Designing a nanobody against a phage protein from Pseudomonadota

Let us begin with a tryptophan, the only one in our target, a small phage protein from Pseudomonadota. It sits at one end of a largely helical site where acidic and hydrophobic side chains lie side by side. Every structure and binding outcome we discuss comes from computational prediction, and none has been measured.

Here is the target: MQKLTLDYIKSLIVNADYQRFGDALTVCVLTLKNGFTVTGESACINKADFDADIGQKIAYDNAVEKIWQLEGYLAVQRKYEAAL

And here is the starting binder, a nanobody: DVQLVESGGGLVQAGGSLRVSCAASGRTDSTKTMGWFRQAPGKEREFVAAIVLISDSTYYADSVKGRFTISRDSAKNTVYLQMNSLKPEDTAVYYCAASRSQDLYLGRYSDGYDYWGQGTQVTVSS

Predicted structure:
């Protein structure tokens, strides 16, 4: 199986958009090279603890986790197809 | 359960540099954040830096921002703290910590971490 690396995962991302909704929610939308999109979000329970930088990082991290899952699935599917 | 072992501490002159390391072993597949904390004699343990493993997102305490860099080597399950431009007030026992959460709102606080190392002493002489 081809090894997936974080460098490869990051190389798939061509754009990151961030949006704040209210005082506590941050959403990140990552656009991949093939045009597919994934989203991640963060919510701060206490409005007084909100931090825009941390919120964006959490939302980004959650979106990146989805890319890992997609690429992991694809790697297994390619191996399965090659054995047909 | 995760075991964390710090190394690389020592004595260094003010203005100097030092790198400390944290090797993780055991059930590391559930670990999502690694952090560094420090505790000087008579003071509370304070946050230094954190790294989120899925993305390498990092966060730093204001007191070390620009001087310290947290990084990792995923192949070795090892996290590093590169400390540059060291000051006497950086003298402390440095602790590595691991969390099953990737929520950086929690990762700034010691209560957000599930596993701790025994620490490594860093002493900065004036």
């Amino acid at each position: 199986m081809q090894k997936l690396t974080l460098d490869y995962i990051k190389s798939l991302i061509v754009n990151a958009d961030y949006q704040r909704f209210g005082d506590a929610l941050t959403v990140c939308v990552l656009t991949l090279k093939n045009g597919f999109t994934v989203t991640g979000e963060s919510a701060c329970i206490n409005k007084a603890d909100f931090d825009a930088d941390i919120g964006q990082k959490i939302a980004y991290d959650n979106a990146v986790e989805k890319i890992w899952q997609l690429e992991g699935y694809l790697a297994v599917q390619r191996k399965y197809e090659a054995a047909l | 359960d995760v075991q964390l072992v710090e190394s690389g501490g020592g004595l260094v002159q003010a203005g100097g540099s030092l790198r400390v390391s944290c090797a993780a072993s055991g059930r590391t597949d559930s670990t999502k954040t690694m952090g560094w904390f420090r505790q000087a004699p008579g003071k509370e343990r304070e946050f230094v830096a954190a790294i989120v493993l899925i993305s390498d997102s990092t966060y730093y305490a204001d007191s070390v921002k620009g001087r310290f860099t947290i990084s990792r080597d995923s192949a070795k399950n090892t996290v590093y703290l590169q400390m540059n431009s060291l000051k006497p007030e950086d003298t402390a026992v440095y602790y590595c910590a691991a969390s099953r959460s990737q929520d950086l709102y929690l990762g700034r606080y010691s209560d957000g971490y599930d596993y701790w190392g025994q620490g490594t002493q860093v002493t900065v002489s004036s």

Numbering is sequential along each chain, with no antibody scheme applied. The binder's CDR2 lies along a target helix, with Ile54 against our tryptophan, Trp68, and Ser55 and Ser57 hydrogen bonding to the target's Asp61. CDR3 contributes Gln102, Leu104, Tyr105 and Arg108. Each candidate carries replacements in the binder and is compared with the parent, the best design so far.

If we edit the binder by D103Y+Y105S+R108W, it is predicted to bind far less strongly, with no reliable placement on the target. In the parent, Tyr105 rests against the target's Cys44, Phe50, Asp51, Ile54 and Ile58 and hydrogen bonds to the Asp51 backbone. Binder Arg108 leans on target Ile54, and binder Asp103 only grazes Ile58. Serine could cover little of the tyrosine's footprint, but with bulky rings arriving elsewhere in CDR3, we cannot isolate the cause.

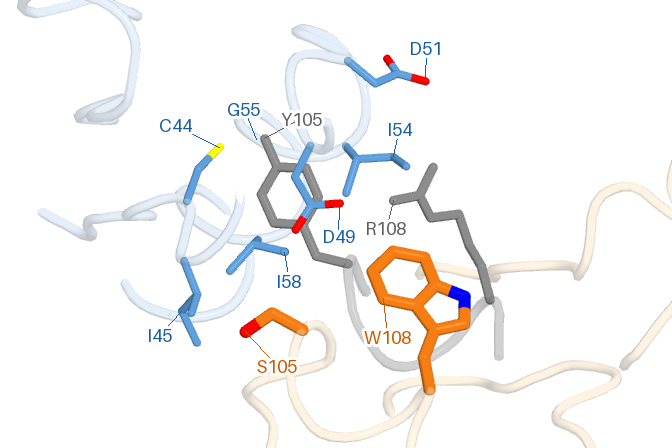
Y105S and R108W are shown near target Cys44, Asp51, Ile54 and Ile58, with old side chains in gray, new ones in orange and target residues in blue. Dashes in these pictures mark polar contacts in a single prediction; some don't hold up in repeat predictions, and the text doesn't count them.

As long as I54F+Y59H+Y105I is included, the binder is expected to underperform the parent badly. Again no dependable pose emerges. The replacements disturb binder Ile54 against target Glu65 and Trp68, binder Tyr59 against target Ile54, and the broad Tyr105 contact, so any of them could be responsible.

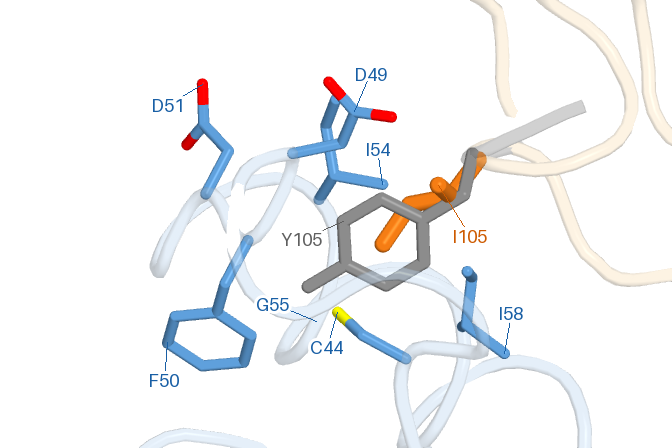
Y105I is shown beside target Cys44, Phe50, Asp51, Ile54 and Ile58.

When S57D+T58L+R108D is introduced, predicted binding is greatly weakened, and the pose becomes uncertain. Binder Ser57 hydrogen bonds to target Asp61 in the parent, so an aspartate there would plausibly meet repulsion. That is only a suspicion, since we also change binder Thr58, whose backbone bonds to target Lys57, and reverse the charge of Arg108.

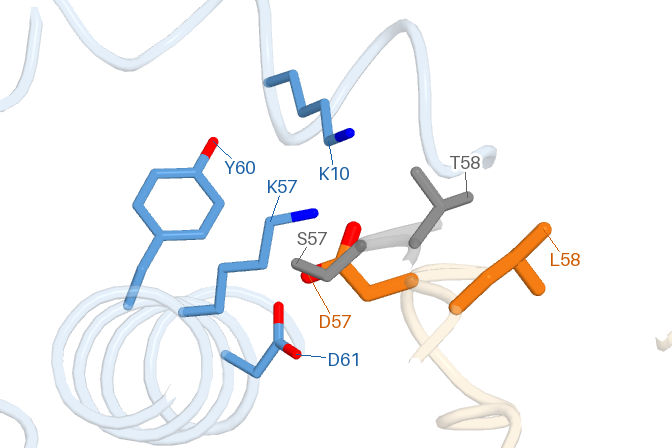
S57D and T58L are shown with target Lys10, Lys57, Tyr60 and Asp61.

With I54R alone, binding is expected to stay about level with the parent. The arginine keeps the isoleucine's packing and backbone hydrogen bond with target Trp68, and turns plain contact with Glu65 into a salt bridge. Binder Asp56 also pairs with target Lys10, and Tyr59 bonds to target Asp51, but the backbone of binder Ser55 lets go of Lys10. Gains and losses seem to cancel, and the parent stays.

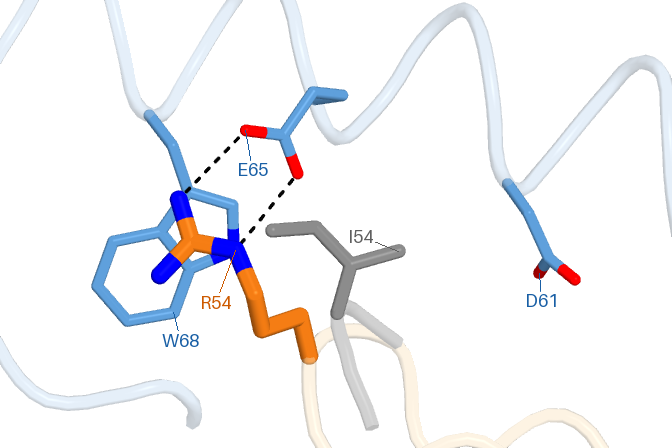
I54R is shown with target Asp61, Glu65 and Trp68.

Under Y59R+D103N+L104K, the modelled interface becomes far weaker, with no trustworthy pose. In the parent, binder Tyr59 touches target Ile54, and Leu104 touches target Lys57 and Ile58. Putting positive charges against these isoleucines and near a lysine may be costly, though the replacements are not separated, and Asp103 loses its charge too.

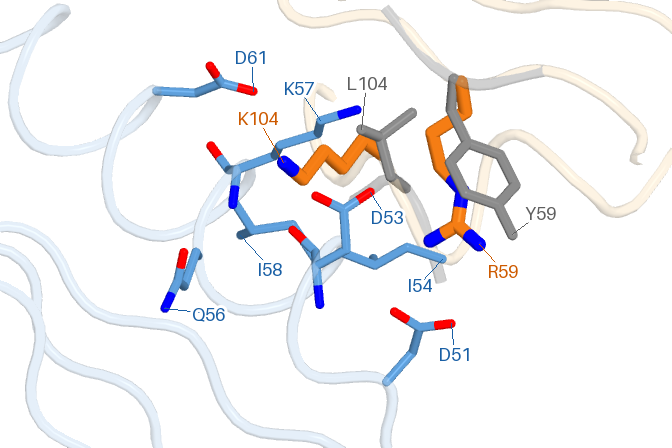
L104K and Y59R, laid onto the parent's pose, are shown near target Asp51, Ile54, Lys57 and Ile58.

If we make just S57T, the binder is predicted to bind much less strongly. Threonine retains the hydroxyl that serine offers target Asp61 and adds only a methyl group, yet no convincing pose is found. The contacts do not explain so large an effect.

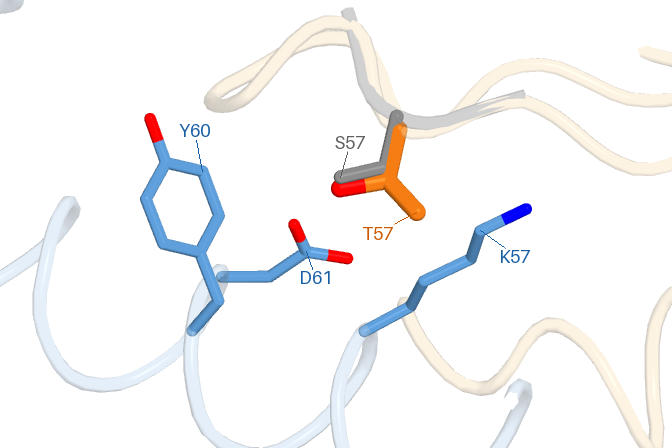
S57T, laid onto the parent's pose, is shown with target Lys57, Tyr60 and Asp61.

With S55I included, the binder is expected to fall far behind the parent and has no settled pose. Binder Ser55 nestles against target Tyr60, Asp61 and Val64, hydrogen bonding to Asp61 and, through its backbone, to Lys10. Isoleucine removes the hydroxyl and adds bulk, probably a poor trade in so close a fit.

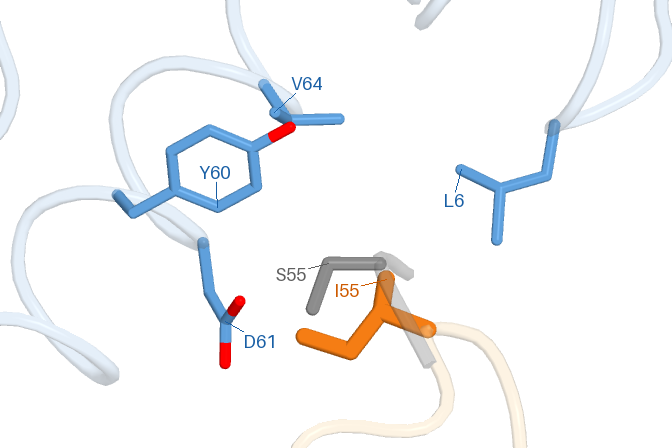
S55I is shown among target Leu6, Tyr60, Asp61 and Val64.

When Y59L is introduced, predicted binding improves. The leucine rests on target Ile54, just as the tyrosine does. A compact aliphatic side chain may suit that isoleucine better, although the unchanged contacts offer no clear explanation. This candidate becomes the parent.

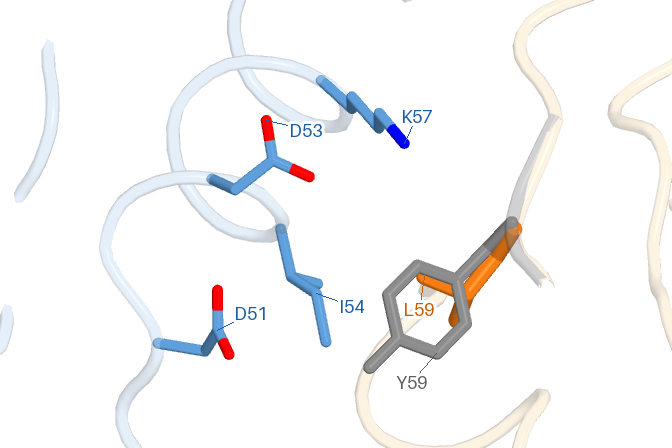
Y59L is shown near target Asp51, Asp53, Ile54 and Lys57.

Once I54R is added to this new parent, binding is expected to stay about level. The arginine again pairs with target Glu65 while holding Trp68, and binder Asp56 again pairs with Lys10. In exchange, binder Ser55 loses its backbone bond to Lys10, and Gln102 its bond to Glu65. It looks like another even trade, and we leave it aside.

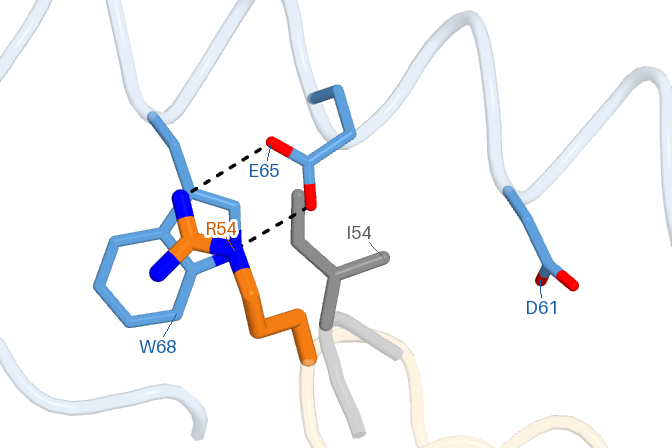
I54R is shown on the Leu59 parent, beside target Asp61, Glu65 and Trp68.

Under S55L+S57T, the predicted interface becomes much weaker. This time we have a pose to inspect. Binder Thr57 keeps the hydrogen bond to target Asp61 and packs against Lys57 and Asp61. Leu55, however, loses the serine's bonds to Asp61 and Lys10 and its contact with Tyr60, lying against Asp61 and Glu65 instead. Binder Tyr105 picks up target Ala43, but Val52 leaves Asp61, and binder Ile54 loses Glu65 and its backbone bond to Trp68. Bulk at position 55 may be displacing CDR2, though the threonine could share the blame.

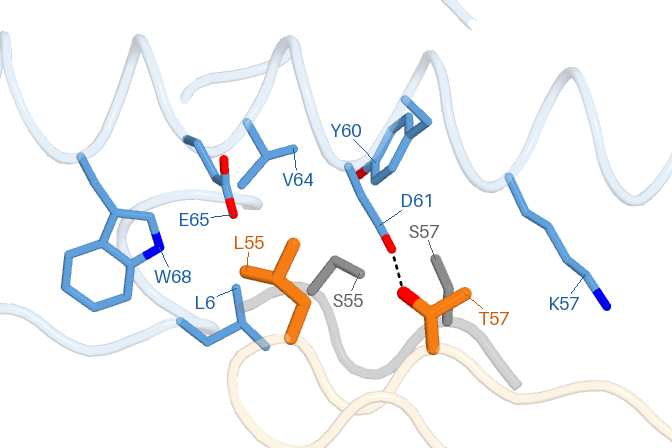
S55L and S57T are shown with target Lys57, Tyr60, Asp61, Val64, Glu65 and Trp68.

If the binder is edited by S57P, it is predicted to bind far less strongly, and it cannot be placed with confidence. Proline has no hydroxyl for target Asp61 and restricts the backbone, and either change could unsettle CDR2.

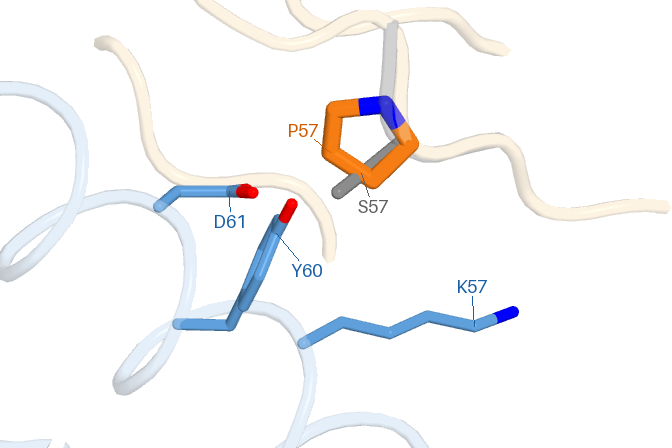
S57P, laid onto the parent's pose, is shown near target Lys57, Tyr60 and Asp61.

With Y105P included, the binder is expected to underperform the parent by a wide margin, again without a credible pose. The tyrosine's reach across the target, from Cys44 and Phe50 to Ile58, is beyond a proline, as is its bond to the Asp51 backbone. The rigid ring may also distort CDR3.

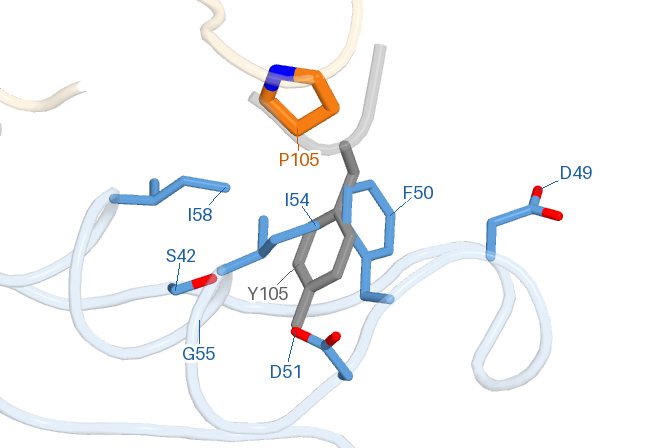
Y105P is shown near target Phe50, Asp51, Ile54 and Ile58.

When V52M is introduced, predicted binding is sharply weakened, and no clear pose remains. Binder Val52 sits directly against target Asp61. We can infer that a longer nonpolar side chain finds little room beside that carboxylate.

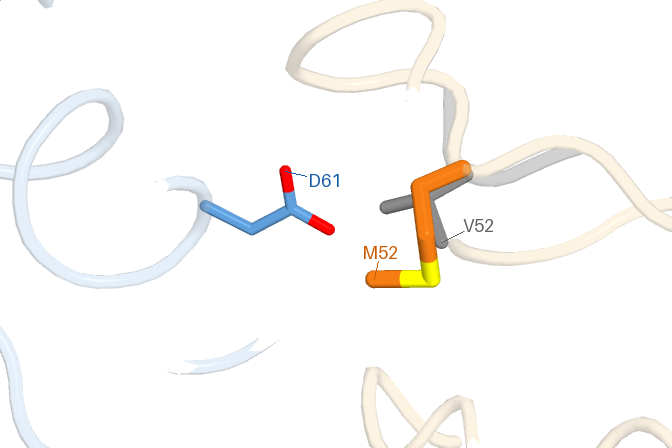
V52M is shown next to target Asp61.

With S57T+Q102R, binding is expected to increase relative to the parent. Binder Gln102 hydrogen bonds to target Asn62 and Glu65, whereas arginine keeps the Asn62 bond, lies along Glu65 and forms a salt bridge with it. Binder Thr57 keeps its bond to Asp61 and adds packing against Lys57 and Asp61, while Ser55 loses packing on Asp61 and Leu104 loses Ile58. The charge pairing is an attractive explanation, but Q102R is never tested alone. Notice that threonine, so costly in earlier predictions, is acceptable in this company. Both replacements go forward.

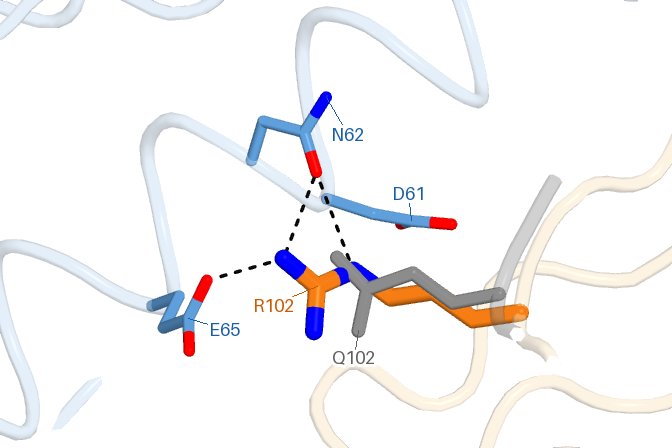
Q102R is shown with target Asp61, Asn62 and Glu65.

Under V52S+D114S, the modelled interface becomes weaker. Binder Ser52 hydrogen bonds to target Asp61, where valine merely packs, and binder Ile54 and Ser55 gain contact with Val64, Ser55 also with Asp61. But binder Thr57 loses its bond to Asp61, Arg102 its bond to Asn62, and Ile54 its packing on Trp68. Position 114 has no lasting target contact either way, though an indirect effect is possible. We keep the parent.

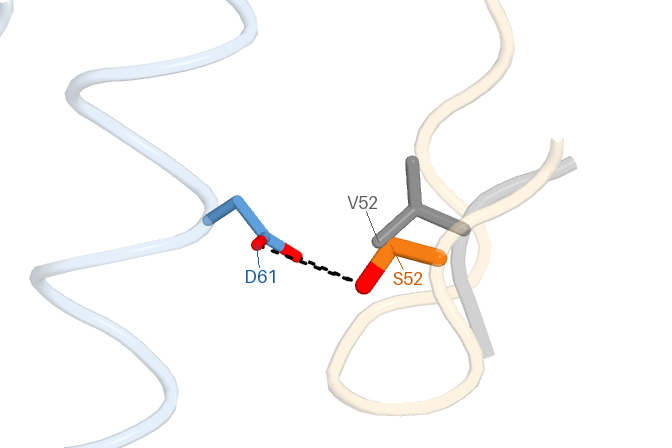
V52S is shown beside target Asp61.

If we now make I54R, the binder is predicted to bind less strongly. As before, Arg54 holds target Trp68 and pairs with Glu65, while binder Asp56 gains Lys10 and Ser55 loses it. This time binder Arg102 also gives up its salt bridge to Glu65, so in this setting the new bridge seems only to displace an existing one. The parent stays.

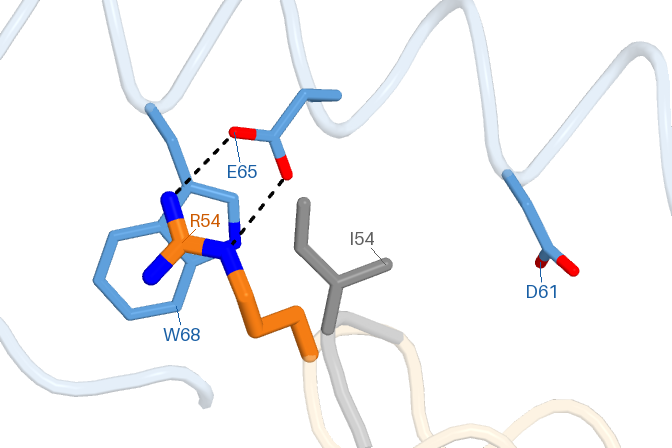
I54R is shown on the Arg102 parent, with target Asp61, Glu65 and Trp68.

With V52S+I54R+Y105L, the binder is expected to outbind the parent. Binder Ser52 bonds to target Asp61, and Arg54 holds Trp68 and pairs with Glu65, this time without costing Arg102 its bridge. Leu105 retains only target Ile58 from the tyrosine's broad footprint. Binder Ser55 gains packing on Asp61 and Val64, and Asp56 pairs with Lys10, while the Ser55 bond to Lys10, the Thr57 bond to Asp61 and the Leu104 contact with Lys57 disappear. Perhaps a smaller residue at 105 lets the loops settle differently, but Y105L is never tested alone, so the credit belongs to the combination. All three replacements are kept.

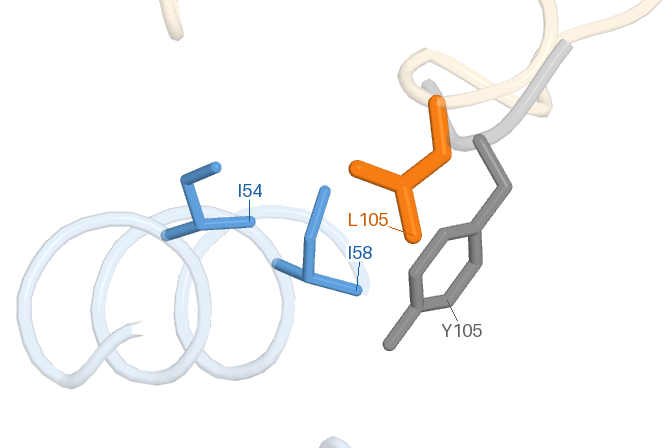
Y105L is shown with target Ile54 and Ile58, with the old binder laid onto the new pose.

That candidate is our best overall. It carries V52S+I54R+S57T+Y59L+Q102R+Y105L, has a confidently modelled interface, and is predicted to bind far better than the starting nanobody.

Its sequence is: DVQLVESGGGLVQAGGSLRVSCAASGRTDSTKTMGWFRQAPGKEREFVAAISLRSDTTLYADSVKGRFTISRDSAKNTVYLQMNSLKPEDTAVYYCAASRSRDLLLGRYSDGYDYWGQGTQVTVSS

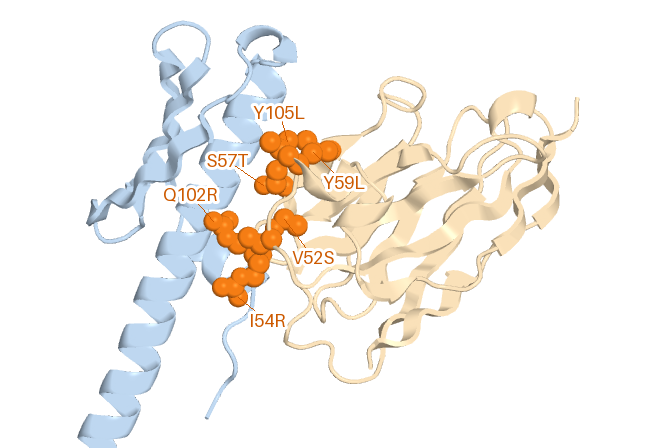
The whole final complex is shown with the target in pale blue, the binder in pale orange and the side chains that differ from the start as orange spheres.

So what does this target want? The predictions favor a binder built around the target's acidic Asp61 and Glu65. Small hydroxyl side chains at binder positions 52 and 55 bond to Asp61. Arginine at 102 reaches both acids and Asn62, and arginine at 54 bridges Glu65 while lying on Trp68. Leucines at 59, 104 and 105 cover the target's Ile54 and Ile58, and binder Thr57 and the Thr58 backbone hold target Lys57. Around the edge, binder Asp29, Asp56 and framework Arg72 pair with target Lys3, Lys10 and Asp7, although Arg72 also sits near the like charge of Lys10.

The predictions disfavor methionine at 52, bulky hydrophobic side chains at 55, and proline at 57 or 105. Less certainly, they warn against an acid facing Asp61 or positive charges at 59 and 104. Finally, they favor Ser52, Arg54, Thr57 and Leu105 only in particular combinations, so judge each replacement together with its neighbors, and ask what every new contact displaces.